Engineer: A cysteine on a helix, beside a hydrophobic beta strand, marks this site on an AB hydrolase-1 domain-containing protein from Phaseoleae.

The target sequence is: MATTKKCLSEALNARSEGSGAETVVLAHGYGMDQSIWDKVVPLLVENYRVVRFDWACAGTVKNQGLYHPVKYSSYEAFADDLITLLHEMNLKAVTFVGNSMSGIIGCIASVKSPQLFNTLVLVGSSPRFLNSDDYEGGFHR

The starting minibinder, of 81 residues, is: MSILKAKKRTIKGNAGASVSLTDDGILIISLKRGSEIDIENFFDDFFDDFDDDLFTEEEIEILIKVAANIDLIIILPFFNQ

A model of the two together, with the target as the first chain:
Amino acid sequence: MATTKKCLSEALNARSEGSGAETVVLAHGYGMDQSIWDKVVPLLVENYRVVRFDWACAGTVKNQGLYHPVKYSSYEAFADDLITLLHEMNLKAVTFVGNSMSGIIGCIASVKSPQLFNTLVLVGSSPRFLNSDDYEGGFHR
Amino acid sequence: MSILKAKKRTIKGNAGASVSLTDDGILIISLKRGSEIDIENFFDDFFDDFDDDLFTEEEIEILIKVAANIDLIIILPFFNQ
């Protein structure tokens, strides 16, 4: 079976913007898509190459059959997708920014393939760095 | 753009880990790769006020293991009422 070298990156709507020696990869949180980064990307592209994408579970992914609930019952399947995506895009030593659950996925991916990552940035649940825990086990507004 | 220029100050830290607070009430925790002992000590010292509310012991162990080979930055909201 022959696949193109960019099958997953196309399927997950991966985008690359800006230029720079360091690449920043932005991963949206649960129930969202890459558009949560719209206000952040303009601030970063001046100094970095910025990559963002949609996880397989995002509503913006055209092939909705790509998300198979049994396969994605653990974060490891998402981490494997991330690793594949980074390889397809020929990226290494990236700064990975993960919102909420994506921070955990990034941690798993970095342990599995350390050469792909230089820095992990774990962001609560919003662009304002808000933790979206329900009762906020220690946060409240 | 004064929000983008929000200053931060370091609240606590050691050679391998620190926590800073922005004017907007955002915590920034920095964990330096290869500093597992300093990171463990930082969490022991830091969480006199926060330990049950921010991270479980299991989560801290994961963070320490990940930080063996990679720099970690953790960005969390913080509200002091």

How do they meet?

Analyst: Every structure and binding effect here is computed, not measured. The binder's fourth strand, D71 to I75, pairs with the target's strand at L120 and L122 and reaches G124. Binder V66 rests on that cysteine, C107, and binder R33 hydrogen-bonds to target N118.

Engineer: Binder D53, in a loop, has no stable contact with the target. Is the D53E mutant a worse binder than the starting design?

Analyst: No, it is predicted to be equivalent, so D53 stays. E53 forms a backbone hydrogen bond with target R128, apparently to little effect.

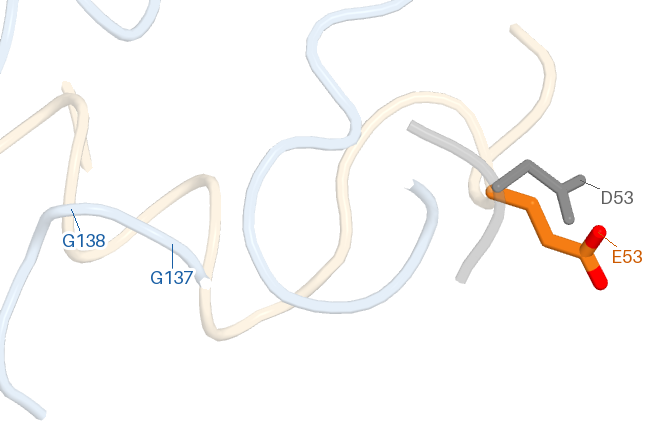
D53E near target G137 and G138, with the old side chain gray, the new one orange and target residues blue. Throughout, dashed lines are the polar contacts of just the one model drawn; some don't hold up in repeat predictions, and the text doesn't count them.

Engineer: Binder I70, in the loop before the pairing strand, lies against target F117, N118, T119 and L120. Can I70S be regarded as beneficial?

Analyst: Yes, the prediction improves, and this becomes the current lead. S70 hydrogen-bonds to the backbone of F117. The binder shifts, its N69 meeting target P114 and its I73 leaving T119. A small polar residue may suit this exposed backbone better than a bulky hydrophobic one.

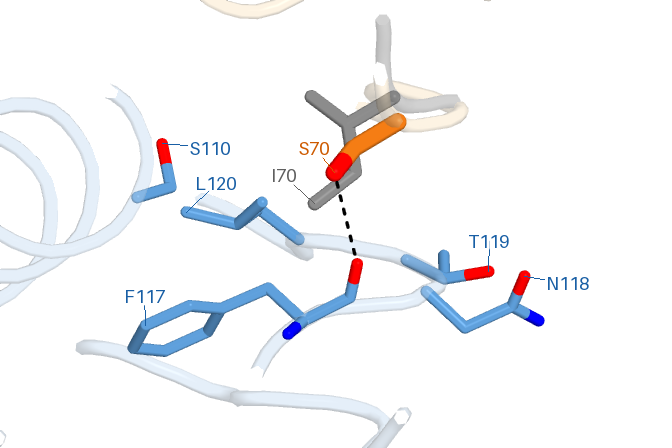
I70S with target S110 and F117 to L120.

Engineer: I74, in the binder's pairing strand, packs against target L122. Is I74R harmful or helpful?

Analyst: Very harmful, by prediction, so I74 stays. No reliable binding arrangement emerges. A long, charged side chain is probably hard to bury against leucine.

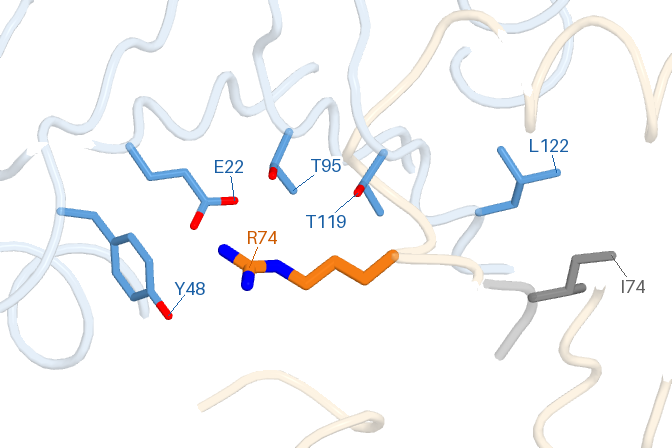
I74R laid onto the earlier design's pose, with target E22, Y48, T95, T119 and L122.

Engineer: Binder loop residue L54 grazes target P127. Should L54I go into affinity maturation?

Analyst: It is optional; modelled binding seems unaffected, and the lead keeps leucine. The binder shifts and I54 brushes target L130 instead. Both contacts are probably too marginal to matter.

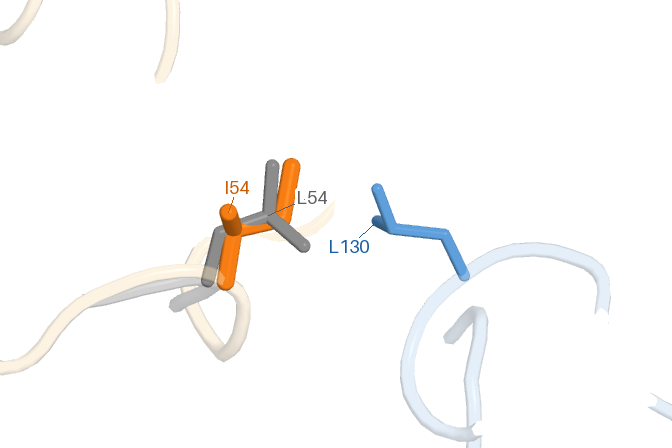
L54I near target L130, with the old binder laid onto the new pose.

Engineer: E59, on the binder's second helix, also just reaches P127. Is the E59K mutant worse than the current lead?

Analyst: Yes, it is predicted to be far worse and is dropped. The binder moves, and K59 finds no lasting partner. Positive charge may be unwelcome here, though the contacts alone don't explain so large a loss.

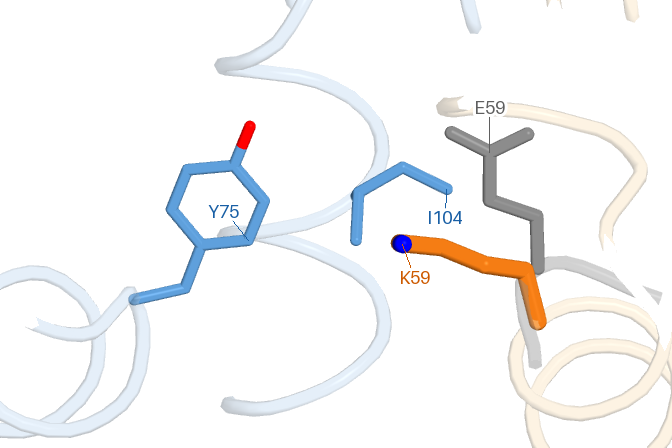
E59K with target Y75 and I104, the old binder laid onto the new pose.

Engineer: L63, on the same helix, makes only light contact with target L122. Is L63F beneficial for engaging the target?

Analyst: Yes, it is computed to bind better and becomes the current lead, with S70 retained. F63 packs against target I104, C107 and L122, and as the binder resettles, its P77 meets G124. The larger ring likely fills hydrophobic space between the target's helix and strand.

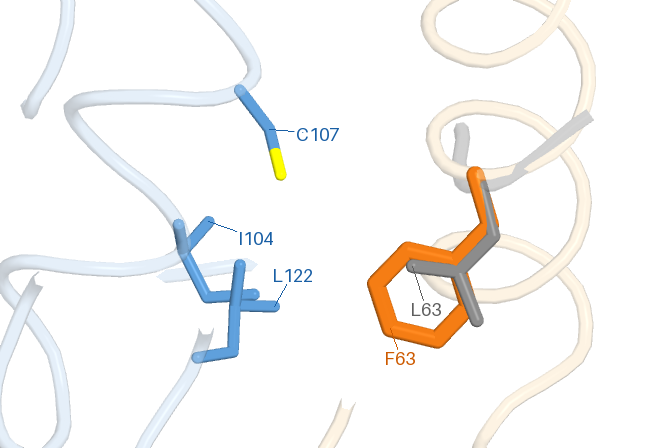
L63F with target I104, C107 and L122.

Engineer: The binder's first residue, M1, brushes target Y48, T95 and V97. Does M1Q harm or help?

Analyst: It appears very harmful in the predictions, so methionine stays. Q1 only grazes target L44. Binder P77 loses G124, while D53 gains a backbone hydrogen bond to R128. Methionine may fit its patch better, but such faint contacts hardly account for the drop.

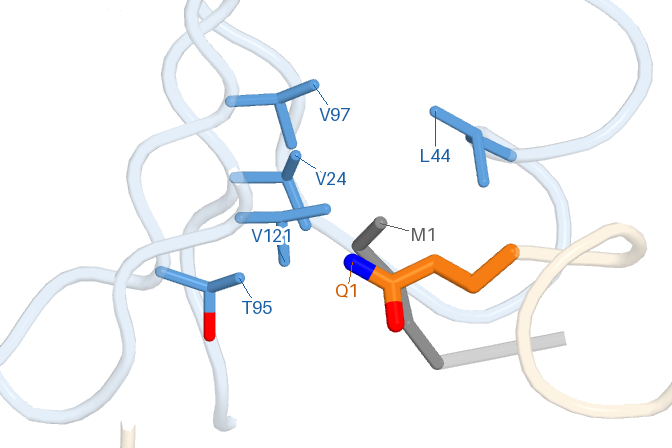
M1Q with target V24, L44, T95, V97 and V121, the old binder laid onto the new pose.

Engineer: P77 sits late in the binder's pairing strand, against target G124. Does P77D belong in affinity maturation?

Analyst: It is optional, with predicted binding about level, and P77 remains. D77 makes a backbone-to-backbone hydrogen bond with G124. Binder L76 now packs there too, but I75 loses target V123, so gains and losses may cancel.

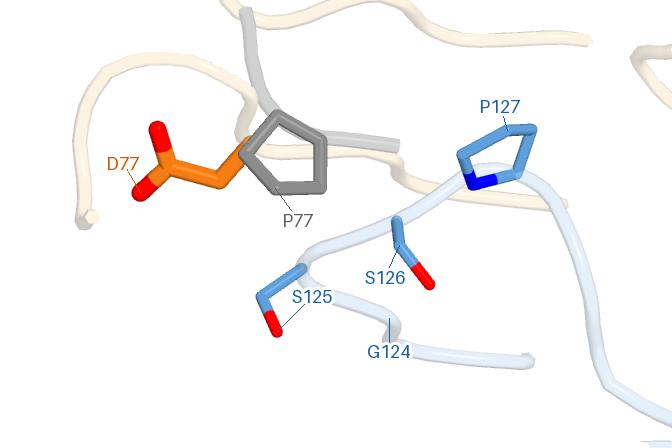
P77D with target G124, S125, S126 and P127.

Engineer: K7, in a binder loop, holds no contact with the target. Does the K7P mutant bind worse than the lead?

Analyst: No, it is modelled as equivalent, and the lead is unchanged. P7 also stays clear of the target, and the loop seems to tolerate its rigidity.

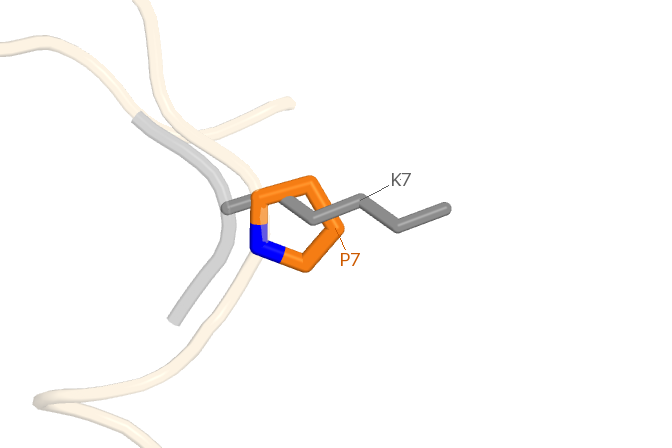
K7P, with no target residue close enough to draw.

Engineer: Binder D53 still has no regular partner in the current lead. Can D53E be called beneficial in this background?

Analyst: No, it is predicted to be inconsequential and is left out. E53 only skims target R128, probably too loosely for the opposite charges to count.

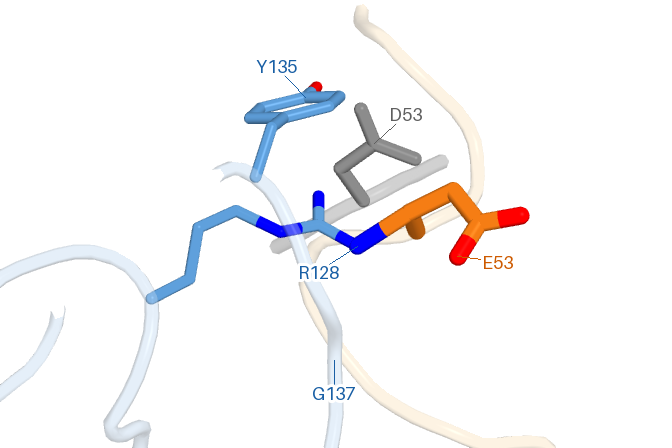
D53E with target R128, Y135 and G137.

Engineer: E58, on the binder's second helix, makes no consistent contact either. Is E58D harmful or helpful?

Analyst: Neither, the predictions suggest, so E58 stays. D58 grazes target L130, and binder F79 settles on P127. The charge is conserved, and these peripheral contacts seem to add little.

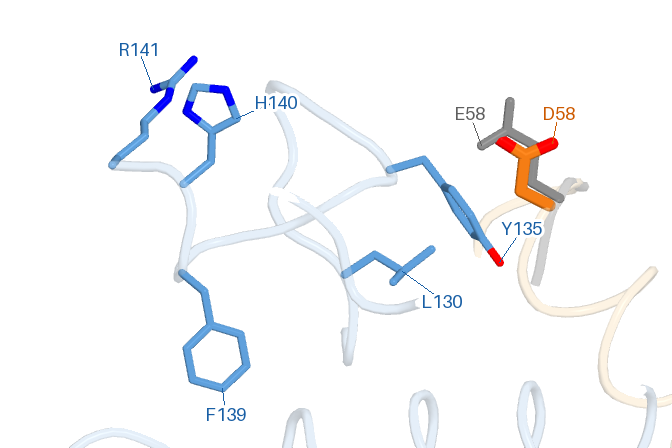
E58D with target L130, Y135, F139, H140 and R141.

Engineer: Back to binder I74, lying on target L122. Should I74Y go into maturation?

Analyst: No, it is expected to undermine binding. Y74 keeps L122 and reaches target F129, but binder F63 loses I104, L72 loses L120 and I75 loses V123. The ring probably crowds its neighbours. Together with the arginine result, that suggests a compact hydrophobic residue fits best.

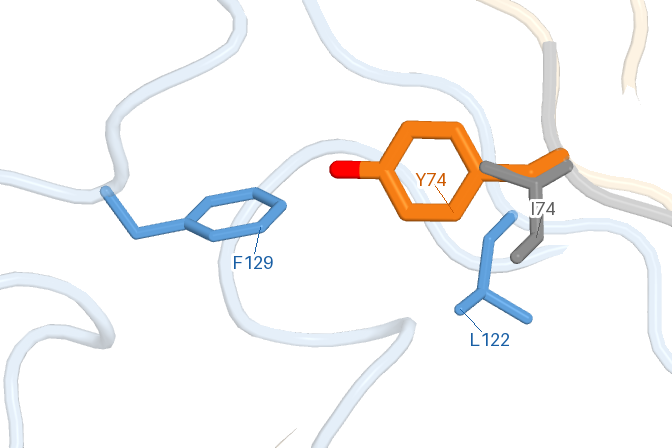
I74Y with target L122 and F129.

Engineer: Binder M1 still lightly touches Y48, T95 and V97. Is the M1L mutant worse than the current lead?

Analyst: Yes, it is predicted to be worse, though less so than the glutamine mutant, and is set aside. L1 packs against target L44. Both replacements leave the original patch, so methionine's flexible shape may matter as well as its hydrophobicity.

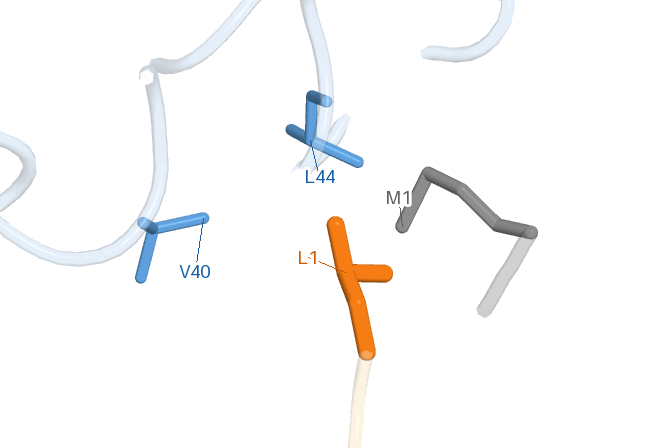
M1L with target V40 and L44, the old binder laid onto the new pose.

Engineer: With binder P77 resting on target G124, can P77I be considered beneficial?

Analyst: No, it is computed to be strongly detrimental, and proline stays. The binder shifts: I77 pairs its backbone with target L122 and packs on V123, which I75 loses. Both were partners of I75, so the strand seems to slip out of register. Aspartate, which stays at G124, is tolerated.

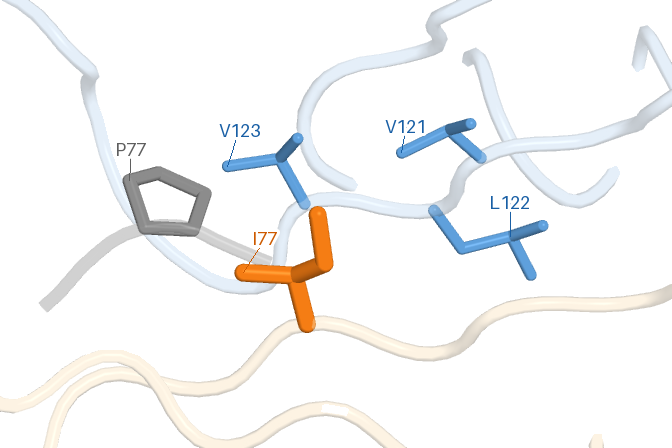
P77I with target V121, L122 and V123, the old binder laid onto the new pose.

Engineer: In the current lead, binder E59 brushes target L130. Is E59M harmful or helpful?

Analyst: Neither, going by the prediction, so it is not adopted. M59 packs against target L130 and Y135 without apparent benefit. The negative charge seems dispensable, which suggests lysine's trouble comes from adding a positive one.

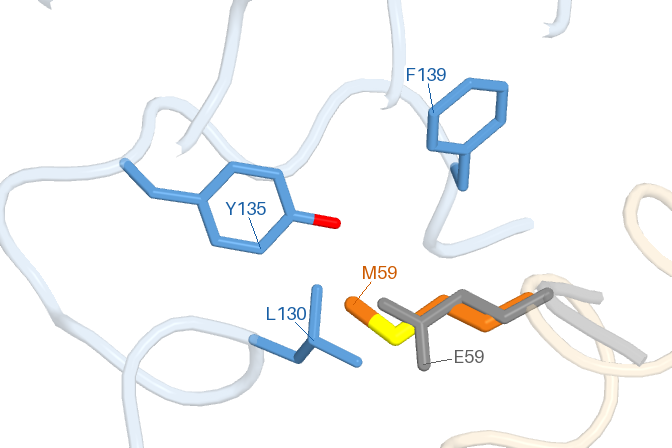
E59M with target L130, Y135 and F139.

Engineer: I62, on the binder's second helix, rests against target C107. Should I62L enter affinity maturation?

Analyst: It is optional; computed binding hardly moves, and I62 is kept. L62 holds C107 and also reaches target I108. Either hydrophobic shape seems to serve.

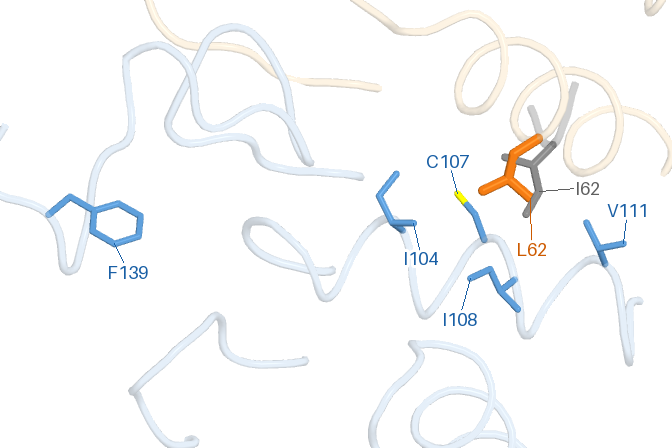
I62L with target I104, C107, I108, V111 and F139.

Engineer: Which design comes out best overall?

Analyst: The one carrying I70S and L63F. It is predicted to bind better than the start, with a confidently modelled interface.

Its sequence is: MSILKAKKRTIKGNAGASVSLTDDGILIISLKRGSEIDIENFFDDFFDDFDDDLFTEEEIEIFIKVAANSDLIIILPFFNQ

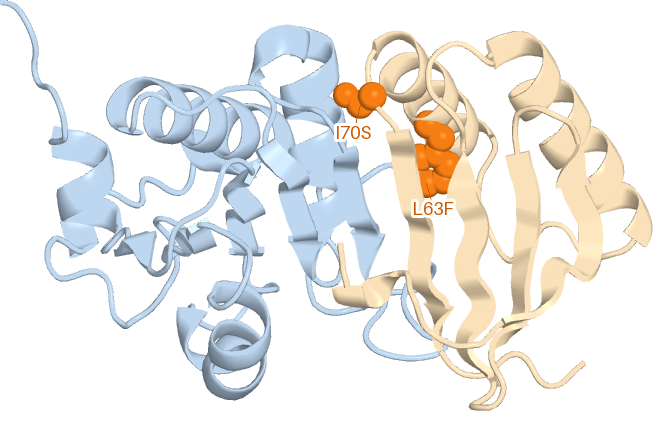
The final complex, with the target pale blue, the binder pale orange and the changed side chains as orange spheres.

Engineer: So what does this target want from a binder?

Analyst: The predictions favor a strand, binder D71 to I75, paired with the target's backbone from N118 to G124. Its hydrophobic L72, I73, I74 and I75 cover target L120 to V123, with a compact side chain at 74. On the binder's helix, they favor an aromatic at 63 bridging target I104, C107 and L122, flanked by aliphatic residues at 62 and 66 on C107. At the rim, they favor a small hydrogen-bonding residue at 70 for the backbone of F117, with binder R33 on N118 and N69 on P114.

They also favor keeping methionine at binder position 1 and proline or aspartate at 77. They argue against arginine or tyrosine at 74, lysine at 59 and isoleucine at 77. Extra contacts around target P127 to Y135 bring no predicted gain in these mutants.